# Designing a minibinder against the cell division protein ZapA

The target is ZapA from Pseudomonadota, a small protein that helps organize the FtsZ ring at the site of bacterial division. The sequence used here may be only one domain of it.

Target (ZapA): MKQLEVQIMGQNYMLGCPENSEIRLLEAVHTVDSAMCKIRDAGKVKARDRIAVLAALNLAYQLLEPAPAPAPAPEQAPDAPDAASEASQAQLKALLERLDTALASPNPAH

The binder is a three-helix minibinder of 71 residues.

Starting binder: SFFRETAEILLDIGKEAGPEAERYAEQIASFFYEYPRLAERAPPSDASLLRRARRRLARLASRFIRWLASS

Structure prediction before any mutation:
Amino acid sequence: MKQLEVQIMGQNYMLGCPENSEIRLLEAVHTVDSAMCKIRDAGKVKARDRIAVLAALNLAYQLLEPAPAPAPAPEQAPDAPDAASEASQAQLKALLERLDTALASPNPAH
Amino acid sequence: SFFRETAEILLDIGKEAGPEAERYAEQIASFFYEYPRLAERAPPSDASLLRRARRRLARLASRFIRWLASS
């Protein structure tokens, strides 16, 4: 295992790197550095640990939303729903409509 | 819960970043508080709707964080 010196948000780190993983490690470092530097450069969050948490959340949310290949086909309704199931679906569909409206709007703050 | 904790983090950051950021964070946080309440009561047949809602929540949070990072 070799060590690589990398820079993340202006600080140097020595990271252990498994054989044949140097490119992946450097790509990961670049991704983290870019996310943290953008948050720091916005000037609204100053503490490094808060910046790191925000960067990690942003990256984690990107993992939950992989580039959508075609959405799965519409799901079939396997059984006739009862009244409780219909109410639950209606609330979820209303939430989805509100989420889609929020996503369709430009950033509300300028 | 992960979604409620995310809402609290986004609200704290929005308060620190100013009134426009706070308004944006409050809009997003309301969704992050509502989703788990609906998910808790959802029957298994709602799994597709829940998955779609989680994807939208992820997009909103990521957009807000990128907005904070842009200037």

The site on the target is mostly helical and has two faces. One runs through Arg50, Leu54, Leu57, Asn58, Tyr61 and Glu65, and the other through Leu92, Leu95, Leu96, Arg98, Leu99, Asp100, Ala102 and Leu103. Both mix greasy surface with isolated charges. In the starting model, binder helix 1 lies along the first face, helix 2 mainly along the second, and helix 3 touches both. Binder Phe31 sits among target Leu95, Arg98, Leu99 and Ala102, while binder Glu16, Glu34, Arg56 and Arg59 form salt bridges with target Arg50, Arg98, Asp100 and Glu65.

Structures and outcomes alike are computed: a structure prediction model, not an assay, stands behind every verdict, and whether any of these designs really binds is unknown. Each trial changes the current lead, and its changes are kept only if the result ranks better.

## 1. Trial 1: A53E

A53E puts a glutamate in the middle of helix 3. The variant ranks far worse in the prediction, and the starting design remains the current lead.

Ala53 is a small residue at the edge of target Leu95, Leu96 and Leu99, making only slight contact. With Glu53 the model no longer places this part of the interface with confidence. A likely reason is that a longer, charged side chain suits a leucine-lined surface poorly.

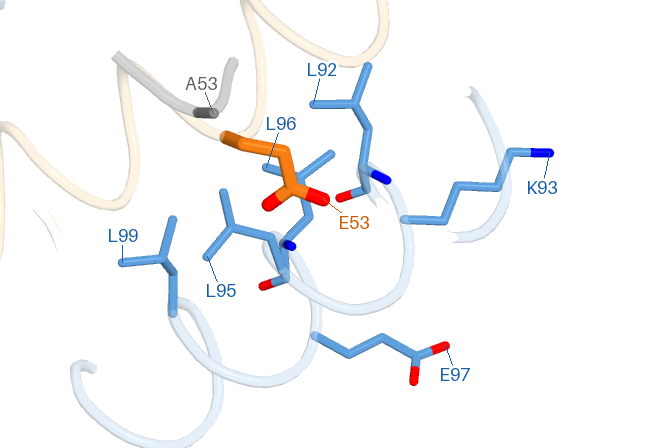
A53E laid onto the earlier design's pose, with the old side chain in gray, the new one in orange and target residues Leu92, Lys93, Leu95, Leu96, Glu97 and Leu99 in blue. In every panel, a dashed line is a polar contact in that particular model; the text goes by what most predictions agree on, which may be fewer bonds.

## 2. Trial 2: F2W/Y24N/R59T/L60T

This trial changes one residue in helix 1 (F2W), one in helix 2 (Y24N) and two neighbors in helix 3 (R59T/L60T). Together they are predicted to destabilize the complex badly, and none is kept.

In the current lead, Phe2 rests against target Tyr61, Tyr24 against Asn107 and Pro108, and Leu60 against Ala102 and Leu103. Arg59 pairs with target Glu65 and also covers Leu103. None of the replacements gets a confident placement. Threonine at 59 cannot keep the charge pair, which may contribute, but the four changes cannot be separated.

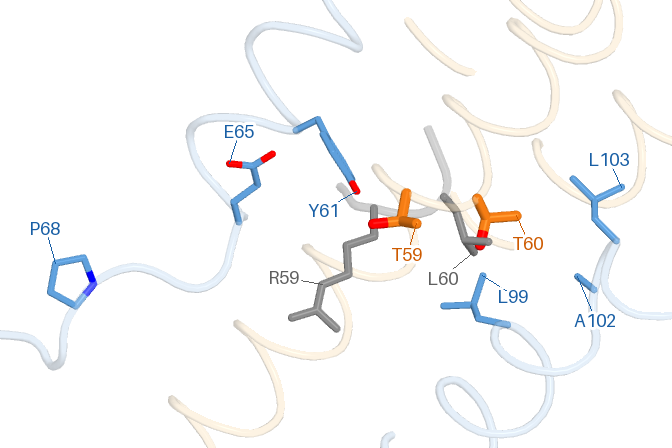
L60T and R59T, with target residues Tyr61, Glu65, Pro68, Leu99, Ala102 and Leu103.

## 3. Trial 3: I9L

I9L swaps one greasy side chain for another of the same size in helix 1. It falls far behind in the prediction, and the current lead stands.

Ile9 has only a light contact with target Leu57, and the model finds no reliable position for Leu9. The two residues differ only in where the side chain branches, so the contacts do not explain such a large drop.

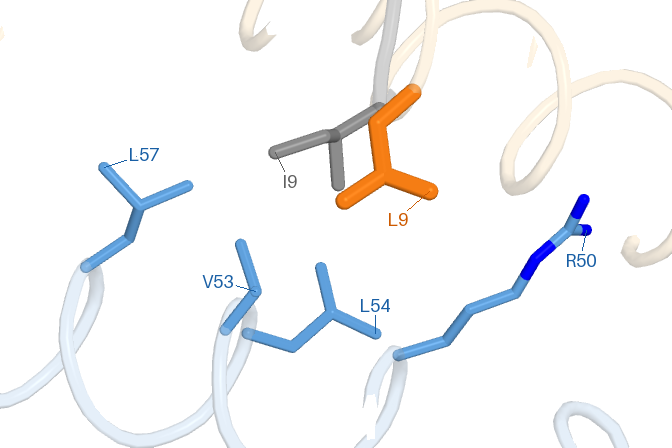
I9L, with target residues Arg50, Val53, Leu54 and Leu57.

## 4. Trial 4: F31M/A58R

F31M alters the center of helix 2, and A58R places a large charged residue in helix 3. The pair ranks worse, and neither change is carried forward.

Phe31 is nestled against target Leu95, Arg98, Leu99 and Ala102, while Ala58 sits against target Tyr61. Neither new side chain is modelled with confidence. The loss of an aromatic ring at 31 and the added bulk and charge at 58 are both plausible causes, and this trial cannot tell them apart.

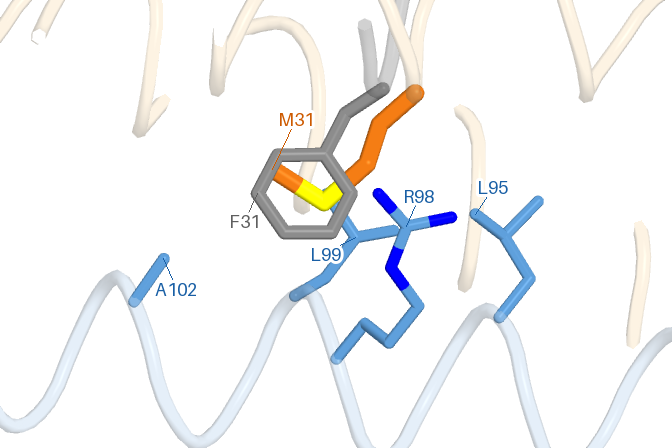
F31M, with target residues Leu95, Arg98, Leu99 and Ala102.

## 5. Trial 5: R56F/A61T

Both changes are in helix 3: R56F replaces an arginine with an aromatic residue, and A61T slightly enlarges an alanine. The modelled interaction gets weaker, so the current lead is unchanged.

Arg56 does two jobs, lying along target Leu99 and Leu103 and forming a salt bridge with Asp100. Ala61 meets target Tyr61. The variant has no dependable pose at either position. Phenylalanine could still offer greasy contact but cannot pair with Asp100, which may be part of the cost; the share due to A61T is unknown.

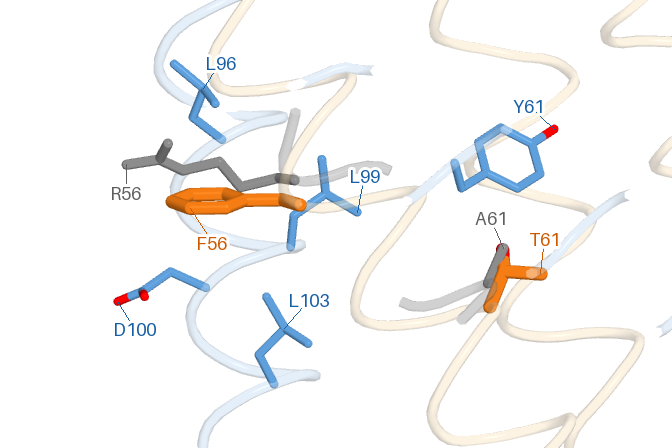
R56F and A61T, with target residues Tyr61, Leu96, Leu99, Asp100 and Leu103.

## 6. Trial 6: F31A/R51Q/R52T/R59V

F31A trims the helix 2 aromatic down to a methyl group, while R51Q, R52T and R59V remove three positive charges from helix 3. The combination comes out behind in the prediction and is dropped.

Before the changes, Phe31 fills the space around target Leu95, Arg98, Leu99 and Ala102. Arg51 pairs with target Glu75, Arg52 lies over Leu96, and Arg59 pairs with Glu65. Afterwards none of the four positions is confidently placed. Losing both aromatic surface and charge pairs fits the result, though no single change can be blamed.

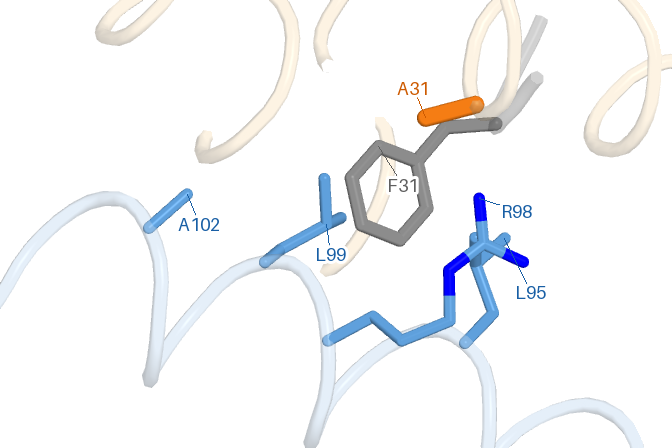
F31A, with target residues Leu95, Arg98, Leu99 and Ala102.

## 7. Trial 7: D12E/S48R

D12E lengthens an acidic side chain in helix 1, and S48R puts an arginine near the start of helix 3. The prediction is about level with the current lead, which is kept.

Residue 12 grazes target Arg50 as either acid. Ser48 lies near target Glu75, and Arg48 instead reaches the backbone of Gln76 with a side-chain hydrogen bond. Elsewhere, Arg59 loses its packing against target Glu65, and Ala69 its contact with Lys38. Those losses may offset the new bond.

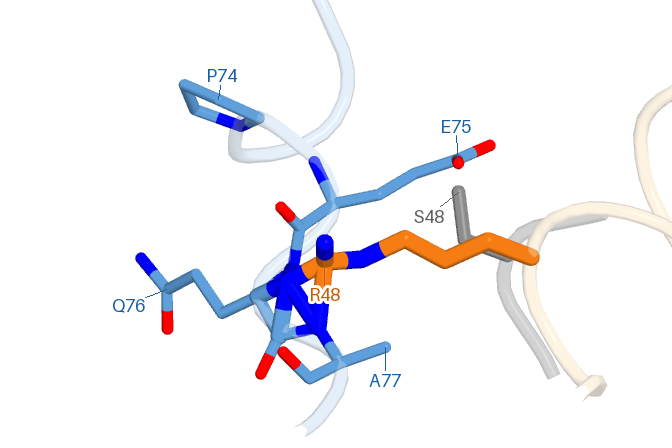
S48R, with target residues Pro74, Glu75, Gln76 and Ala77.

## 8. Trial 8: E20N

E20N replaces a charged residue with a shorter, neutral one at the start of helix 2. It makes almost no difference to the predicted ranking, and the current lead stays.

Glu20 leans on target Ala109, whereas Asn20 only brushes His110. Around it, Phe2 gains target Leu57 and Ile13 gains Val45, while Thr6 loses its contacts with Tyr61, including a hydrogen bond, and Ile65 loses Leu57. The even result suggests that this edge of the site is tolerant.

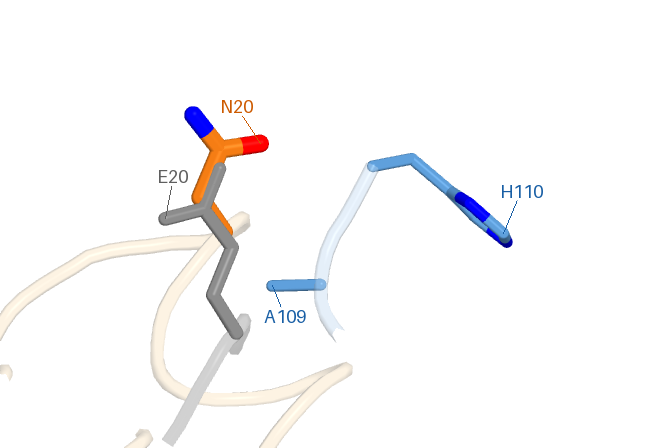
E20N, with target residues Ala109 and His110.

## 9. Trial 9: Q27E/D46H

Q27E adds a negative charge in helix 2, and D46H changes the loop leading into helix 3. The pair is predicted to destabilize the complex severely, and the current lead is retained.

Gln27 only skims target Pro108. Asp46 does more, with a hydrogen bond to target Ser88 and packing against Leu92. Neither replacement is confidently placed. The lost Asp46 contacts could matter, but so could the new charge at 27, and this trial alone does not say which.

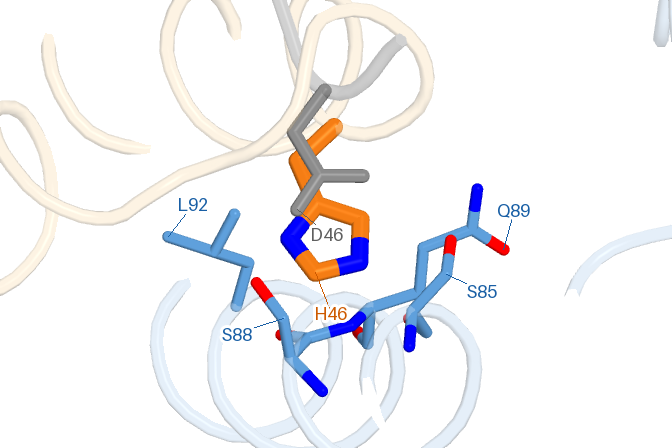
D46H laid onto the earlier design's pose, with target residues Ser85, Ser88, Gln89 and Leu92.

## 10. Trial 10: Q27E

Here Q27E is tried by itself. It again ranks far worse, so this single change is enough to cause a large predicted loss, and the current lead remains.

Gln27 has just a light contact with target Pro108, so there is little interaction to lose. Glutamine and glutamate are nearly the same size, which makes the added negative charge the likely problem. The contacts do not show how it acts.

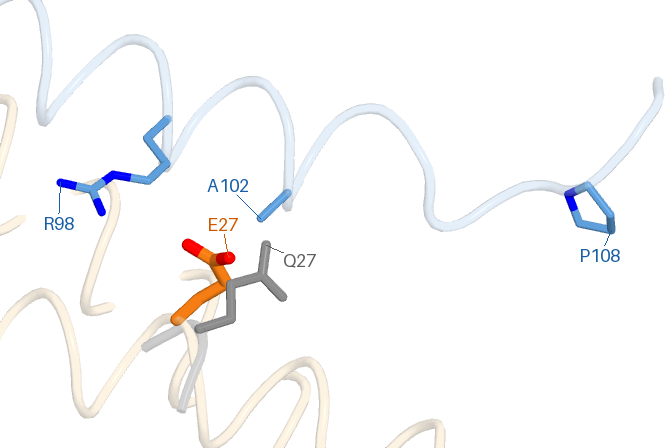
Q27E, with target residues Arg98, Ala102 and Pro108.

## 11. Trial 11: I9L/I13V/P36A/D46S

I9L and I13V adjust greasy residues in helix 1, P36A replaces a proline in helix 2, and D46S shortens the loop residue before helix 3. Together they are predicted to stabilize the complex, and this variant becomes the current lead.

Leu9 now lies against target Val53 and Leu57, and Val13 keeps the contact with Leu54. Residue 36 has no lasting target contact before or after. Ser46 gives up the acid's hydrogen bond to Ser88 and touches Ser88, Gln89 and Leu92 only lightly. Glu34 gains Leu95, while Arg59 loses its packing on Glu65. I9L fails alone in trial 3, so its effect seems to depend on its partners; the gain belongs to the set.

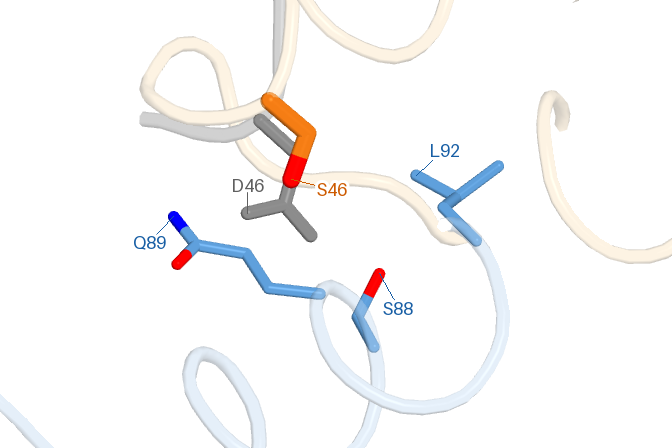
D46S, with target residues Ser88, Gln89 and Leu92.

## 12. Trial 12: L49M

L49M exchanges a leucine near the start of helix 3 for the more flexible methionine. The prediction barely moves, and the change is not kept.

Leu49 covers target Gln89, Leu92 and Lys93. Met49 holds all three and adds Leu96, while Arg56 also picks up packing with Leu96 and Asp100. Both side chains are greasy and of similar size, which fits the near-equal ranking, even though the extra contacts bring no clear gain.

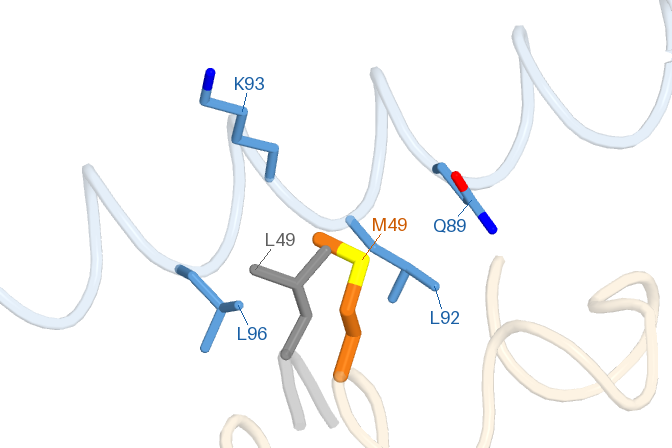
L49M, with target residues Gln89, Leu92, Lys93 and Leu96.

## 13. Trial 13: F32L

F32L removes an aromatic ring from helix 2. The variant ranks about level with the current lead, which stays in place.

Phe32 rests against target Tyr61, and Leu32 has no steady contact with the target. Ala53 gains a contact with Leu96 instead. The ring at 32 therefore seems to contribute little in the model, perhaps because many other binder residues also surround Tyr61.

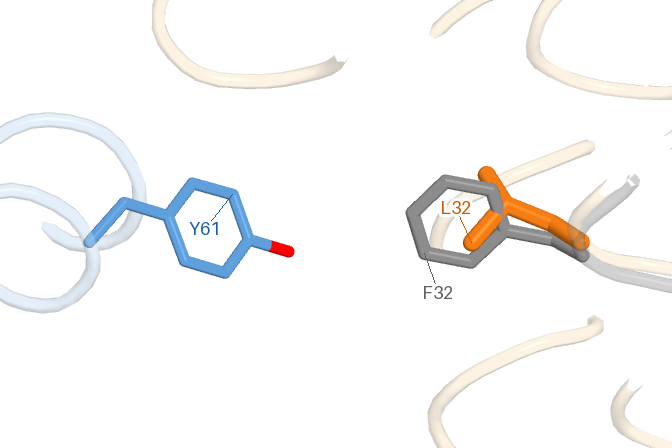
F32L, with target residue Tyr61.

## 14. Trial 14: L10F

L10F enlarges a leucine in helix 1 to an aromatic residue. The modelled interaction gets much stronger, and the variant becomes the current lead.

Leu10 has no steady contact with the target, while Phe10 lies against Leu54. Two contacts disappear, Leu9 with Val53 and the backbone hydrogen bond from Trp67 to Lys44, yet the ranking still climbs. As the only change, L10F earns the credit, probably because the larger greasy ring reaches target surface that leucine leaves uncovered.

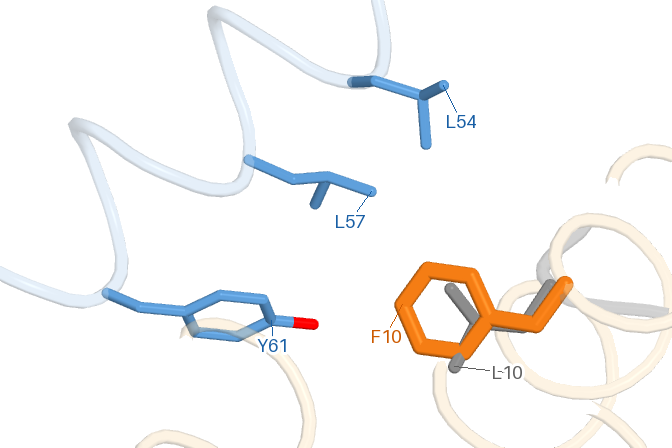
L10F, with target residues Leu54, Leu57 and Tyr61.

## 15. Trial 15: Y24R/R66N

Y24R puts a positive charge in helix 2, and R66N removes one near the end of helix 3. The pair comes out ahead in the prediction, and both changes are carried forward in a new current lead.

Tyr24 touches target Asn107, Pro108 and Ala109, of which Arg24 keeps only Pro108. Arg66 just grazes Asn58, whereas Asn66 forms a hydrogen bond with it. Phe10 also gains Leu57, Leu68 gains Val45, and the Trp67 backbone bond to Lys44 returns. Contacts from Glu20, Gln27 and Ile65 are lost. The new polar match at Asn58 is a plausible source of the gain, but the two changes are not tested apart.

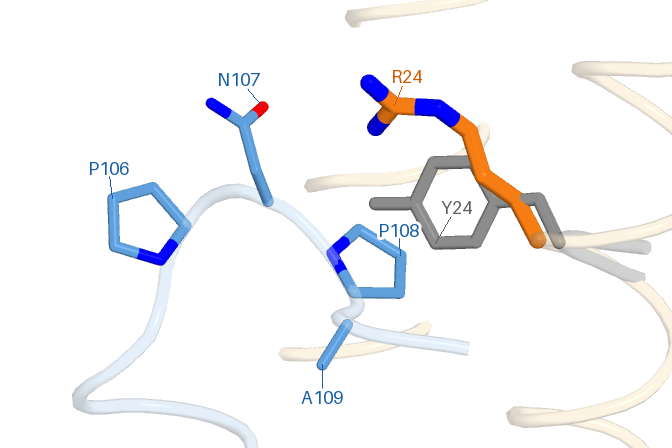
Y24R, with target residues Pro106, Asn107, Pro108 and Ala109.

## 16. Trial 16: R56Y/S62P

Both changes fall in helix 3, where R56Y swaps a charge for an aromatic ring and S62P introduces a proline. The variant ranks far worse, and the current lead is kept.

Tyr56 is well placed: it touches target Leu96, Leu99, Asp100 and Leu103, and replaces the salt bridge to Asp100 with a hydrogen bond. Pro62 still meets Tyr61 but loses the hydrogen bond to Asn58. Asp12, Glu16 and Tyr35 each lose a contact as well. Proline generally fits poorly inside a helix, so S62P is a reasonable suspect, though the pairing leaves this unproven.

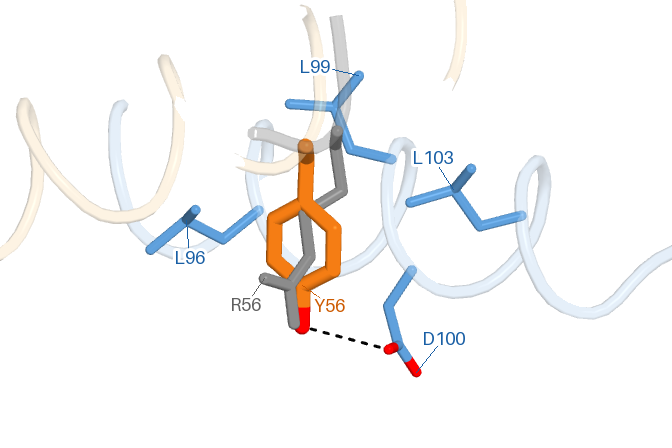
R56Y, with target residues Leu96, Leu99, Asp100 and Leu103.

## The final design

The variant from trial 15 is the overall best, and it ranks far better than the starting design. It carries I9L/L10F/I13V/Y24R/P36A/D46S/R66N.

Final binder: SFFRETAELFLDVGKEAGPEAERRAEQIASFFYEYARLAERAPPSSASLLRRARRRLARLASRFINWLASS

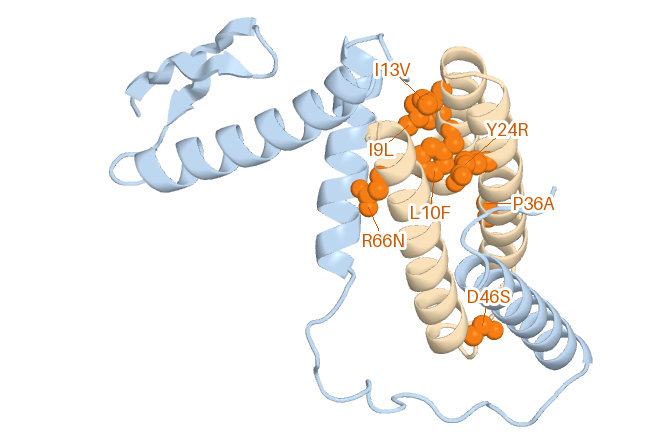
The whole final complex, with the target in pale blue, the binder in pale orange and the side chains that differ from the start as orange spheres.

## What this target wants from a binder

The predictions favor a greasy helix 1 against target Val53, Leu54 and Leu57. Phenylalanine at 10 is the clearest single gain. Leucine at 9 and valine at 13 belong to a successful set, but leucine at 9 fails alone in the original background, so it is not a safe change in isolation.

On the second face, the model favors keeping Phe31 among target Leu95, Arg98, Leu99 and Ala102. Both smaller replacements, methionine and alanine, rank worse, although always alongside other changes. Position 49 needs a greasy side chain, and leucine and methionine serve about equally.

Charges work best opposite a partner. Arg56 with target Asp100, Arg59 with Glu65, Glu16 with Arg50 and Glu34 with Arg98 all persist in the final model. Every trial that replaces Arg56 or Arg59 falls behind, again only in combinations. Near target Asn58, small polar residues look suitable: Ser62 and Asn66 both form hydrogen bonds with it.

The clearest things to avoid are glutamate at 53, beside the leucines, and glutamate at 27, since each alone brings a large predicted loss. Proline at 62 is also suspect. Positions 20 and 32 tolerate the single changes tried, and 12 and 48 tolerate theirs as a pair, so these spots leave room for adjustment. At 24 and 46 the outcome varies with the replacement and its companions, and no firm rule follows.